An antibody approaching this site on the DUF4325 domain-containing protein from Lachnospiraceae faces two kinds of chemistry at once. A loop presents nonpolar side chains among polar backbone groups, while the neighboring helices carry charged residues. Covering such a surface means burying hydrocarbon while compensating polar groups for the water they lose.

The target sequence is MVNIEIRIDVPDNVSIVAGPGPGRDAYKRNKHVIDIDCMNIISFPAHVNRIIGSFFTGFFEELRKNMTPGEIKEHFAFEESMQCYESAMQAFNKYIADNE

The starting antibody Fv is VH: EVQLVESGGGLVQPGGSLRLSCAASEFTIDEFYMSWVRQAPGKGLEWVSVISTDGATYYADSVKGRFTISRDNSKNTLYLQMNSLRAEDTGVYYCARDYWNLLDYWGQGTLVTVSS VL: DIQMTQSPSSLSASVGDRVTITCQASQDEDFLVNWYQQKPGKAPKLLIFDFSKLHTGVPSRFSASGSGTDFTFTISSLQPEDIATYYCHQVLDDPKTFGQGTRLEIK

The two are predicted to dock like this:
Amino acid sequence: MVNIEIRIDVPDNVSIVAGPGPGRDAYKRNKHVIDIDCMNIISFPAHVNRIIGSFFTGFFEELRKNMTPGEIKEHFAFEESMQCYESAMQAFNKYIADNE
Amino acid sequence: EVQLVESGGGLVQPGGSLRLSCAASEFTIDEFYMSWVRQAPGKGLEWVSVISTDGATYYADSVKGRFTISRDNSKNTLYLQMNSLRAEDTGVYYCARDYWNLLDYWGQGTLVTVSS
Amino acid sequence: DIQMTQSPSSLSASVGDRVTITCQASQDEDFLVNWYQQKPGKAPKLLIFDFSKLHTGVPSRFSASGSGTDFTFTISSLQPEDIATYYCHQVLDDPKTFGQGTRLEIK
């Protein structure tokens, strides 16, 4: 499985990433690169220190029309070296669990 | 500098209609979420409606079916069409830019009075 | 919809006093709360975002904290120019709802 890199742009003054609005916009900017036949590796900039699950509500909104939470979990992961890795994993796992 | 200027407020009878405008400068209106927020006299802020960058629209239950948010990108202007107005719609209406959950720029507001 | 309940609805305090305003969310979620100041006759202004981060130009006497459903906003030493109504604003979900506001006056 080929890894696809998805880099999320976040304004320099924003350290907590949240909300369906920013999530939808991040998906829109990246949807042409996302490949559901591949592993999509999401990363956030170094100045981000926390991810709140509502971001993923927006980011995956379009994909959830044709994908289950389990299928999303199979095709999305996070850059292990990023500062907010643990926060992103916790928020993502909770998002997946809450939407099962 | 970013500016938002509302216009179109006034006195209208119950059941009437009014169209508010919000002219934006120094940014392109369809690159941001844009909201209408209102404030009844002596009361708090109440979110009314938002339009997304893709043109999806969302409304507070109190105005759903009566109000329509829209924009004209060629004029860089946000609109709120208000129909079937009620006394409880009276208040100052603000447009605001939503950037990453921050309502970072607000207009001065335009007063709507719904009264017999 | 997520409701935000502020208390008190109004208060009077003297210059130099410590002022505390609370805001409570109707649901226990991972919330992001911002705070706005509205001076009489003016549009609201952003004061605090990302729970506790001061917006550019906001004096250090303003602070905020919170977790779960309970959020606090504090002015450590009240100044005359702080006469305003203060609003909490949740940004977890649409509609992004405001608290009903706290009107602050000087004795």
């Amino acid at each position: 499985m080929v890894n696809i890199e998805i880099r999320i742009d976040v304004p320099d003054n924003v350290s907590i990433v949240a909300g369906p609005g920013p999530g939808r916009d991040a998906y829109k900017r990246n949807k042409h690169v996302i490949d559901i036949d591949c592993m999509n590796i999401i990363s956030f900039p170094a100045h981000v220190n926390r991810i709140i699950g509502s971001f993923f509500t927006g980011f995956f909104e379009e994909l959830r029309k044709n994908m289950t939470p389990g299928e999303i979990k199979e095709h999305f992961a996070f850059e292990e070296s990023m500062q907010c890795y643990e926060s992103a994993m916790q928020a993502f796992n909770k998002y997946i669990a809450d939407n099962e | 500098e970013v500016q938002l200027v509302e216009s179109g407020g006034g006195l209208v009878q119950p059941g009437g209609s009014l169209r508010l405008s919000c002219a934006a400068s120094e940014f392109t209106i369809d690159e941001f979420y844009m909201s209408w927020v209102r404030q009844a006299p002596g009361k708090g802020l109440e979110w009314v409606s938002v339009i997304s960058t893709d043109g999806a629209t969302y409304y507070a239950d109190s105005v759903k079916g009566r109000f329509t948010i829209s924009r004209d990108n060629s004029k860089n202007t946000l609109y709120l069409q208000m129909n079937s107005l009620r006394a409880e719609d009276t208040g100052v209406y603000y447009c605001a830019r939503d950037y990453w959950n921050l309502l970072d720029y607000w207009g001065q507001g335009t007063l709507v009075t719904v009264s017999s | 919809d997520i409701q935000m309940t502020q208390s008190p609805s109004s208060l009077s305090a003297s210059v130099g006093d410590r002022v505390t305003i609370t805001c409570q969310a109707s649901q226990d979620e991972d919330f992001l709360v911002n705070w706005y100041q509205q001076k009489p006759g003016k549009a609201p202004k952003l004061l605090i975002f990302d729970f506790s981060k001061l917006h550019t130009g906001v004096p250090s006497r303003f602070s905020a904290s919170g977790s779960g459903t309970d959020f606090t906003f504090t002015i450590s030493s009240l100044q005359p120019e702080d006469i305003a109504t203060y609003y909490c604003h949740q940004v977890l979900d649409d509609p992004k709802t405001f608290g009903q506001g706290t009107r602050l006056e000087i004795k």

All structures and binding effects described here are computed, not measured. Residues are numbered sequentially along each chain, rather than by an antibody scheme.

The first mutant combines heavy-chain Y99W and W100N, and it comes out behind in the prediction. At position 99, either ring rests against target P11. At position 100, tryptophan spans target V10, P11, V14, V17 and P22, whereas asparagine reaches only V14. A small amide is a poor cover for valines and prolines, which probably explains the loss, although the two changes are not tested separately. The starting design remains the baseline.

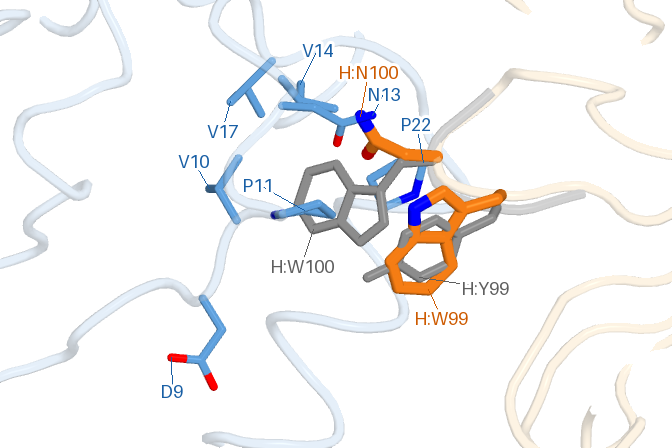
Heavy-chain Y99W and W100N are shown near target V10, P11, V14, V17 and P22, with old side chains gray, new ones orange and target residues blue. These views use one predicted model apiece and draw its polar contacts as dashes; the discussion ignores those that don't recur across predictions.

Heavy-chain Y33E is expected to enhance affinity greatly. The tyrosine lies against target G21; glutamate keeps that contact and adds a salt bridge to target R24. Nearby, heavy-chain Y58 settles against R24 and hydrogen-bonds to target E61, while a few contacts elsewhere are lost. The gain plausibly reflects both the charge pairing and the adjustments around it. This mutant becomes the baseline.

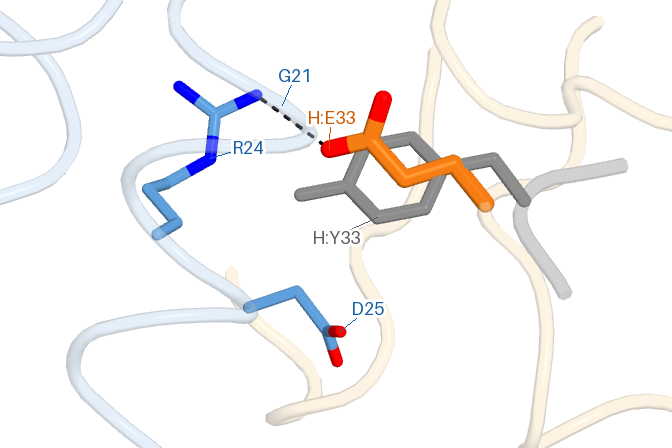
Heavy-chain Y33E is shown with target G21, R24 and D25.

Pairing heavy-chain W100M with light-chain E29Y gives a poorer predicted binder. Methionine retains contact with target P11 and P22 but gives up V10, V14 and V17. The new tyrosine leans on target K94, which the glutamate only grazes. Hydrophobicity alone seems insufficient at position 100, where a slender chain cannot cover what an indole does, though the light-chain change may share the blame. Neither is kept.

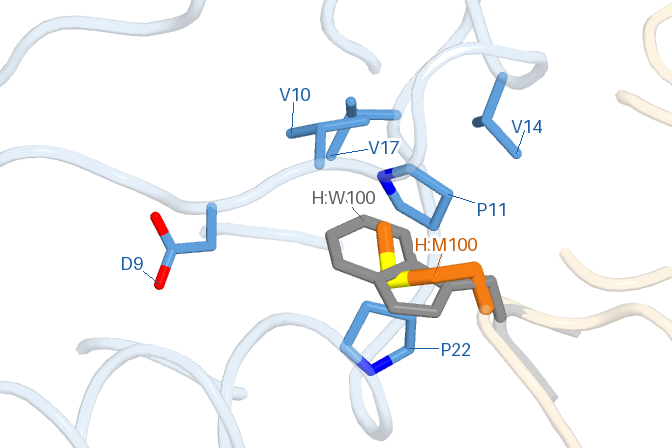
Heavy-chain W100M appears beside target V10, P11, V14, V17 and P22.

Light-chain F31V ranks about level with the baseline and is not adopted. Phenylalanine only brushes target I52, and valine makes no lasting contact with the target. An aromatic ring that covers so little of the target apparently contributes little.

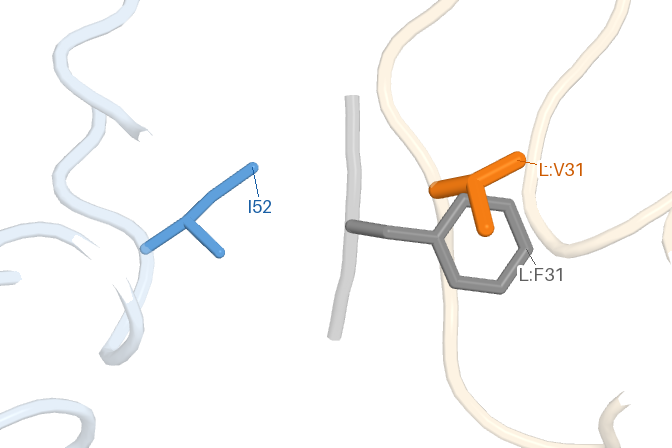
Light-chain F31V is shown with target I52.

Heavy-chain D30I leaves predicted affinity essentially unchanged. Aspartate and isoleucine both sit at the limit of contact with target K28, so there is no salt bridge to lose and little surface to bury. The baseline keeps its aspartate.

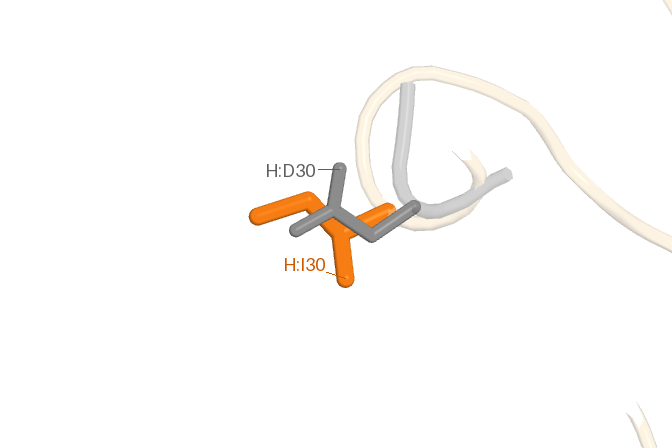
Heavy-chain D30I is shown with no target residue near enough to draw.

With light-chain D93Q, the calculation shows no clear preference. Aspartate skims target P20 and T57, and glutamine skims only P20. Exchanging an acid for a neutral amide seems to matter little at this fringe of the interface, and the change is set aside.

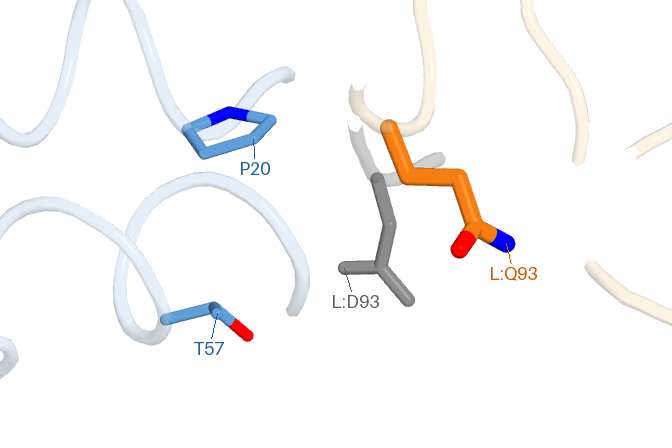
Light-chain D93Q appears with target P20 and T57.

The mutant carrying heavy-chain T53D and D54W ranks lower. Threonine hydrogen-bonds to target D25 and, through its backbone, to target K28. Aspartate loses both bonds and places a negative charge close to D25. Tryptophan at position 54 makes fuller contact with K28 than its predecessor, but repulsion between the carboxylates probably outweighs any benefit. The baseline stands.

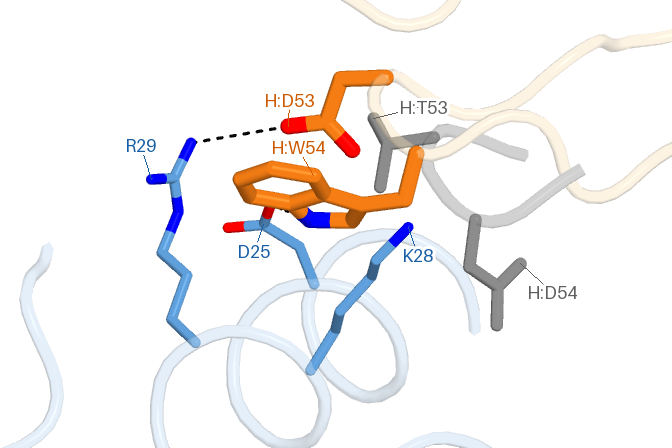
Heavy-chain T53D and D54W are shown with target D25, K28 and R29.

Light-chain D30K together with D93R is strongly disfavored by the calculation. Light-chain D30 forms a salt bridge with target R50, rests on I52 and hydrogen-bonds to the backbone of G53; lysine keeps only a glancing contact with I52. Arginine at position 93 remains peripheral, near target P20. Reversing the charge beside R50 is a likely cause, although the added arginine may contribute. Both changes are discarded.

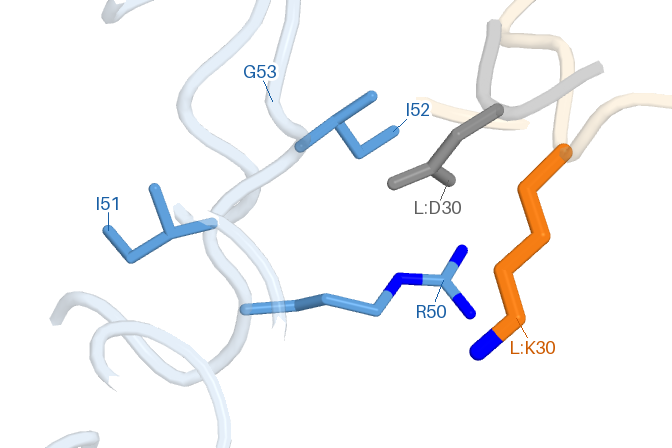
Light-chain D30K is shown with target R50, I51, I52 and G53.

Heavy-chain S52H comes out roughly even in the prediction. Serine scarcely reaches target R24, while histidine fits against both G21 and R24. However, heavy-chain E33 loses its salt bridge to R24 as heavy-chain D54 gains one, and heavy-chain Y58 loses its hydrogen bond to target E61. The larger residue appears to trade one set of interactions for another, and serine stays.

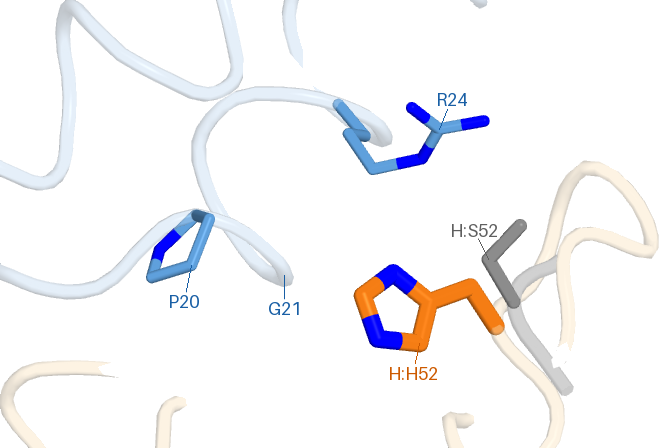
Heavy-chain S52H appears beside target P20, G21 and R24.

Light-chain V91L and D94S, made together, are expected to reduce affinity. Valine and leucine both make only marginal contacts around target G19. The clearer difference is at position 94, where aspartate pairs with target R24 and serine finds no stable partner. Losing that salt bridge is the simplest explanation, and the pair is not carried forward.

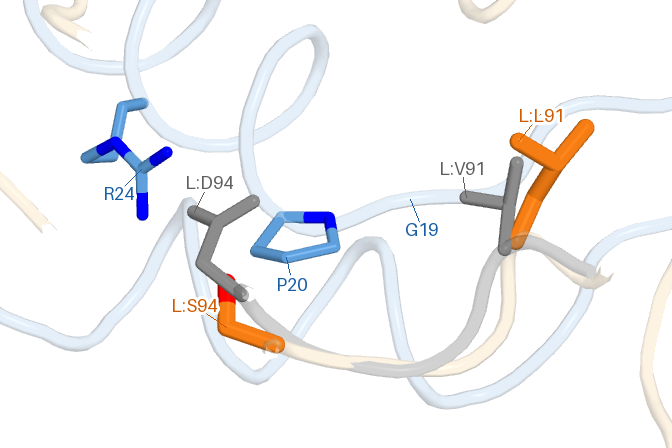
Light-chain V91L and D94S are shown with target G19, P20 and R24.

Combining heavy-chain Y58D with light-chain D30M yields a predicted binder comparable to the baseline, which is retained. Position 58 loses its contacts with target R24 and E61, and methionine gives up the aspartate's interactions with target R50, I52 and G53, merely grazing R50. Even the heavy-chain E33 salt bridge disappears. New hydrogen bonds, from heavy-chain S52 to target R24 and from light-chain D50 to target S15, may compensate, but the contacts do not fully explain the tie. The result does suggest that a neutral residue at light-chain position 30 is easier to accommodate than a positive one.

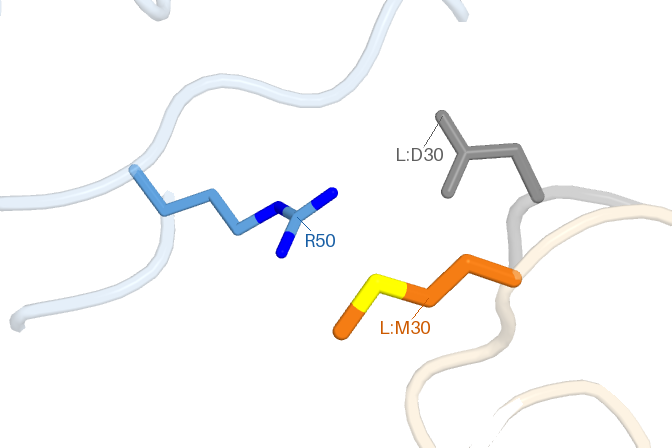
Light-chain D30M is shown near target R50, with the old binder superimposed on the new pose.

Heavy-chain D54E with light-chain L92Y comes out ahead in the prediction. Aspartate hardly reaches target K28, but glutamate, one methylene longer, lies along K28 and forms a salt bridge with target K31. Leucine only skirts target P20 and S54, whereas tyrosine presses against I52 and S54 and hydrogen-bonds to S54 through its own backbone. Heavy-chain T53 meanwhile exchanges its hydrogen bonds for packing against K28. Longer reach may help at either position, but this mutant cannot divide the credit. Both changes enter the baseline.

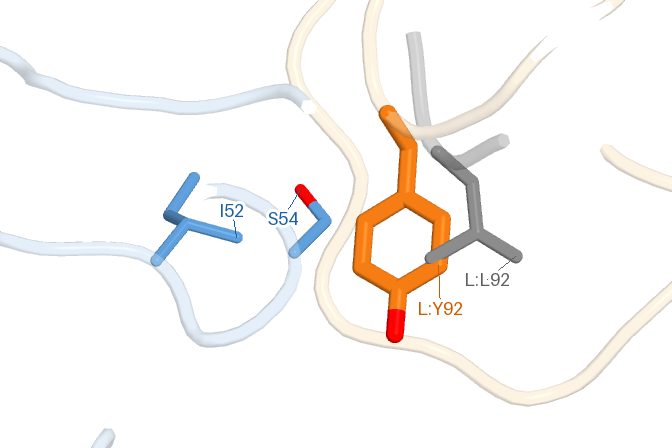
Light-chain L92Y is shown with target I52 and S54.

Light-chain K53S is a poorer predicted binder. Lysine hydrogen-bonds to the backbone of target N13 and to target S15, while serine has no persistent contact. Serine can also donate a hydrogen bond, but it is presumably too short to do so across this gap. Because the change is made alone, the loss can be assigned to this position, and lysine stays.

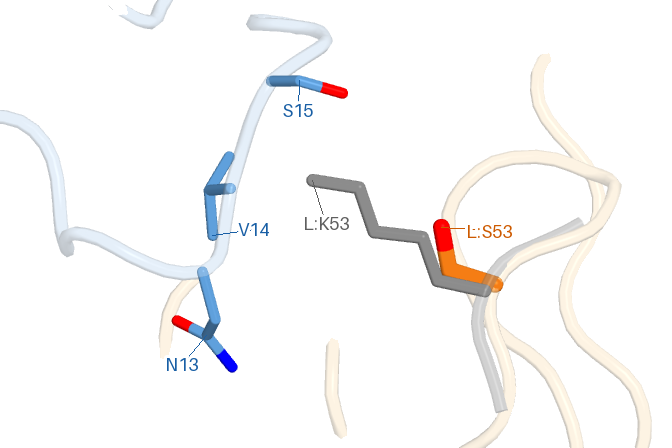
Light-chain K53S appears with target N13, V14 and S15.

Heavy-chain L102M plus light-chain D93S is favored by the calculation. Leucine has no regular contact with the target, and methionine just reaches target V14. Serine, like the aspartate it replaces, only brushes target P20. These small differences do not account for the improvement, and neither change can be credited alone. The double mutant becomes the baseline.

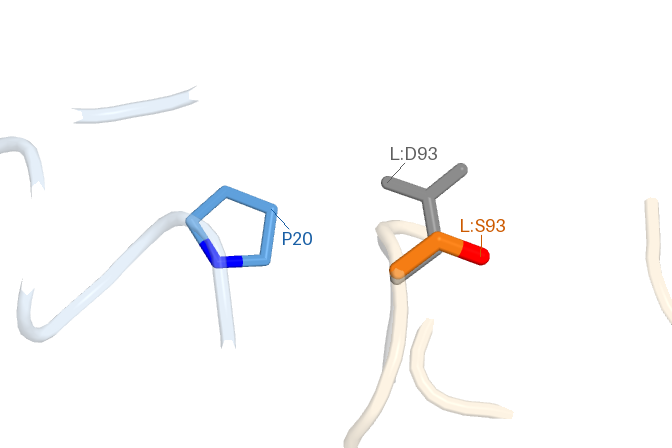
Light-chain D93S is shown beside target P20.

The mutant with light-chain F49K and D50N ranks far lower. Light-chain D50 lies against target V14, S15 and I16, hydrogen-bonding to the backbone of S15 and I16 and to the S15 side chain. Asparagine replaces this network with a bond to the backbone of target N13. At framework position 49, lysine largely loses the phenylalanine's contact with N13. Light-chain F51 also leaves I16, and light-chain K53 loses its bond to N13. A carboxylate accepts hydrogen bonds on both oxygens, so an amide may be unable to hold the loop in the same way, though losing the ring could also matter. Neither change is kept.

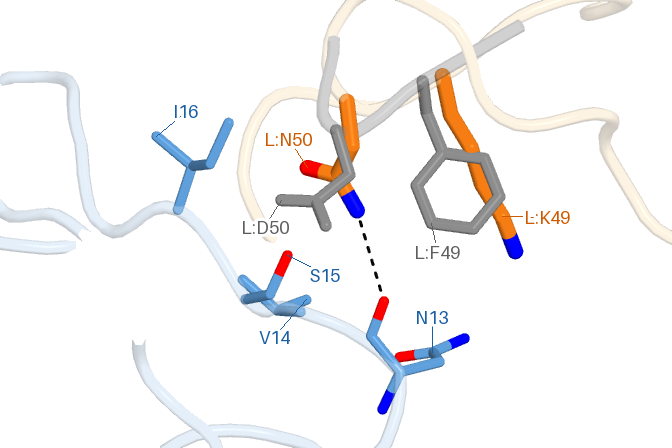
Light-chain F49K and D50N are shown with target N13, V14, S15 and I16.

Light-chain Y92L, which restores the original residue, makes no appreciable difference to predicted affinity. Leucine now keeps the contact with target I52 and the backbone hydrogen bond to S54, though it no longer nestles against S54. A main-chain bond needs no particular side chain, which may be why the ring is dispensable in this background. Tyrosine remains in the baseline.

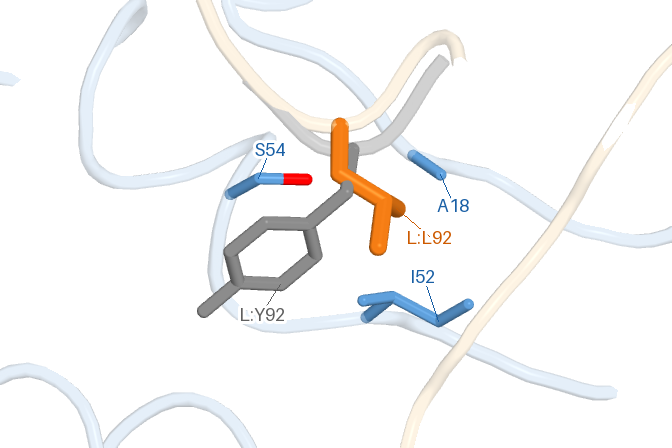
Light-chain Y92L appears with target A18, I52 and S54.

When heavy-chain E54N accompanies light-chain Y92L, the mutant ranks alongside the baseline and does not replace it. Asparagine loses the salt bridge to target K31 but contacts R24 and K28, while heavy-chain T53 regains its hydrogen bond to target D25. Leucine touches target I52 and S54 without the backbone bond. Alternative contacts seem to compensate, so neither the K31 salt bridge nor the tyrosine looks essential.

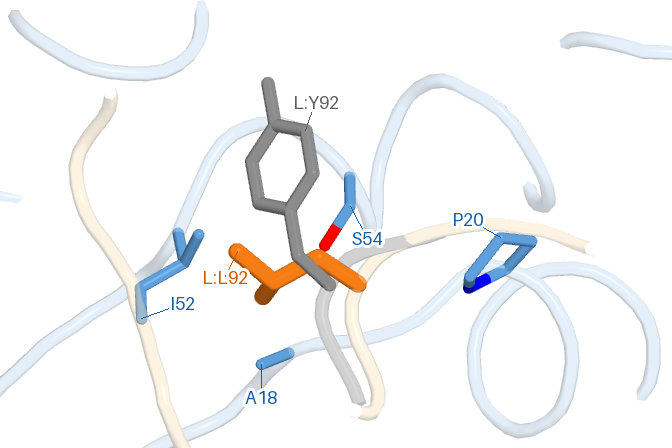
Light-chain Y92L is shown with target A18, P20, I52 and S54.

The best design overall carries heavy-chain Y33E, D54E and L102M with light-chain L92Y and D93S. It ranks far higher than the starting antibody, and its interface is predicted with confidence.

Its sequence is VH: EVQLVESGGGLVQPGGSLRLSCAASEFTIDEFEMSWVRQAPGKGLEWVSVISTEGATYYADSVKGRFTISRDNSKNTLYLQMNSLRAEDTGVYYCARDYWNMLDYWGQGTLVTVSS VL: DIQMTQSPSSLSASVGDRVTITCQASQDEDFLVNWYQQKPGKAPKLLIFDFSKLHTGVPSRFSASGSGTDFTFTISSLQPEDIATYYCHQVYSDPKTFGQGTRLEIK

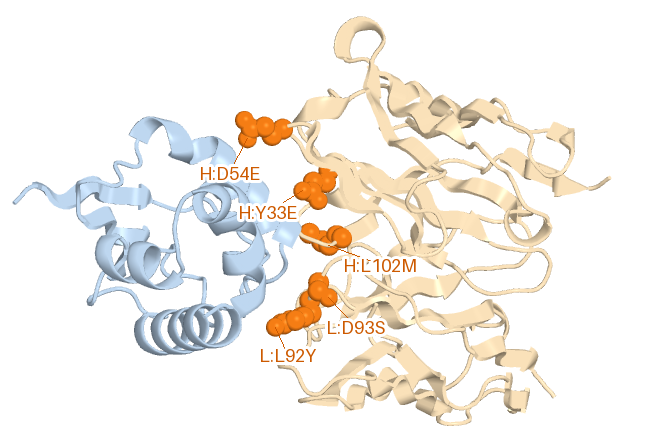
The whole final complex is shown with the target pale blue, the binder pale orange and the side chains that differ from the start as orange spheres.

Along the target's loop, the predictions favor broad nonpolar cover beside well-placed hydrogen bonds. Heavy-chain W100 supplies a large aromatic face for the valine and proline patch. Light-chain D50, flanked by F49 and F51, offers a carboxylate to target S15 and I16, and light-chain K53 provides a donor long enough to reach target N13. Around the basic residues, the predictions favor acids, most clearly glutamate at heavy-chain position 33 and probably aspartate at light-chain position 94, both facing target R24. Heavy-chain M102 and light-chain S93 are favored as a pair, for reasons the contacts leave open.

There is more latitude at heavy-chain positions 30 and 52 and light-chain position 31. Heavy-chain position 54 accepts glutamate or asparagine, and light-chain position 92 accepts tyrosine or leucine. The changes to avoid, judging mostly from paired mutants, are shrinking heavy-chain W100, disturbing light-chain F49 and D50, shortening light-chain K53, removing the acid at light-chain position 94, and placing like charges together, whether an acid beside target D25 or a base beside target R50.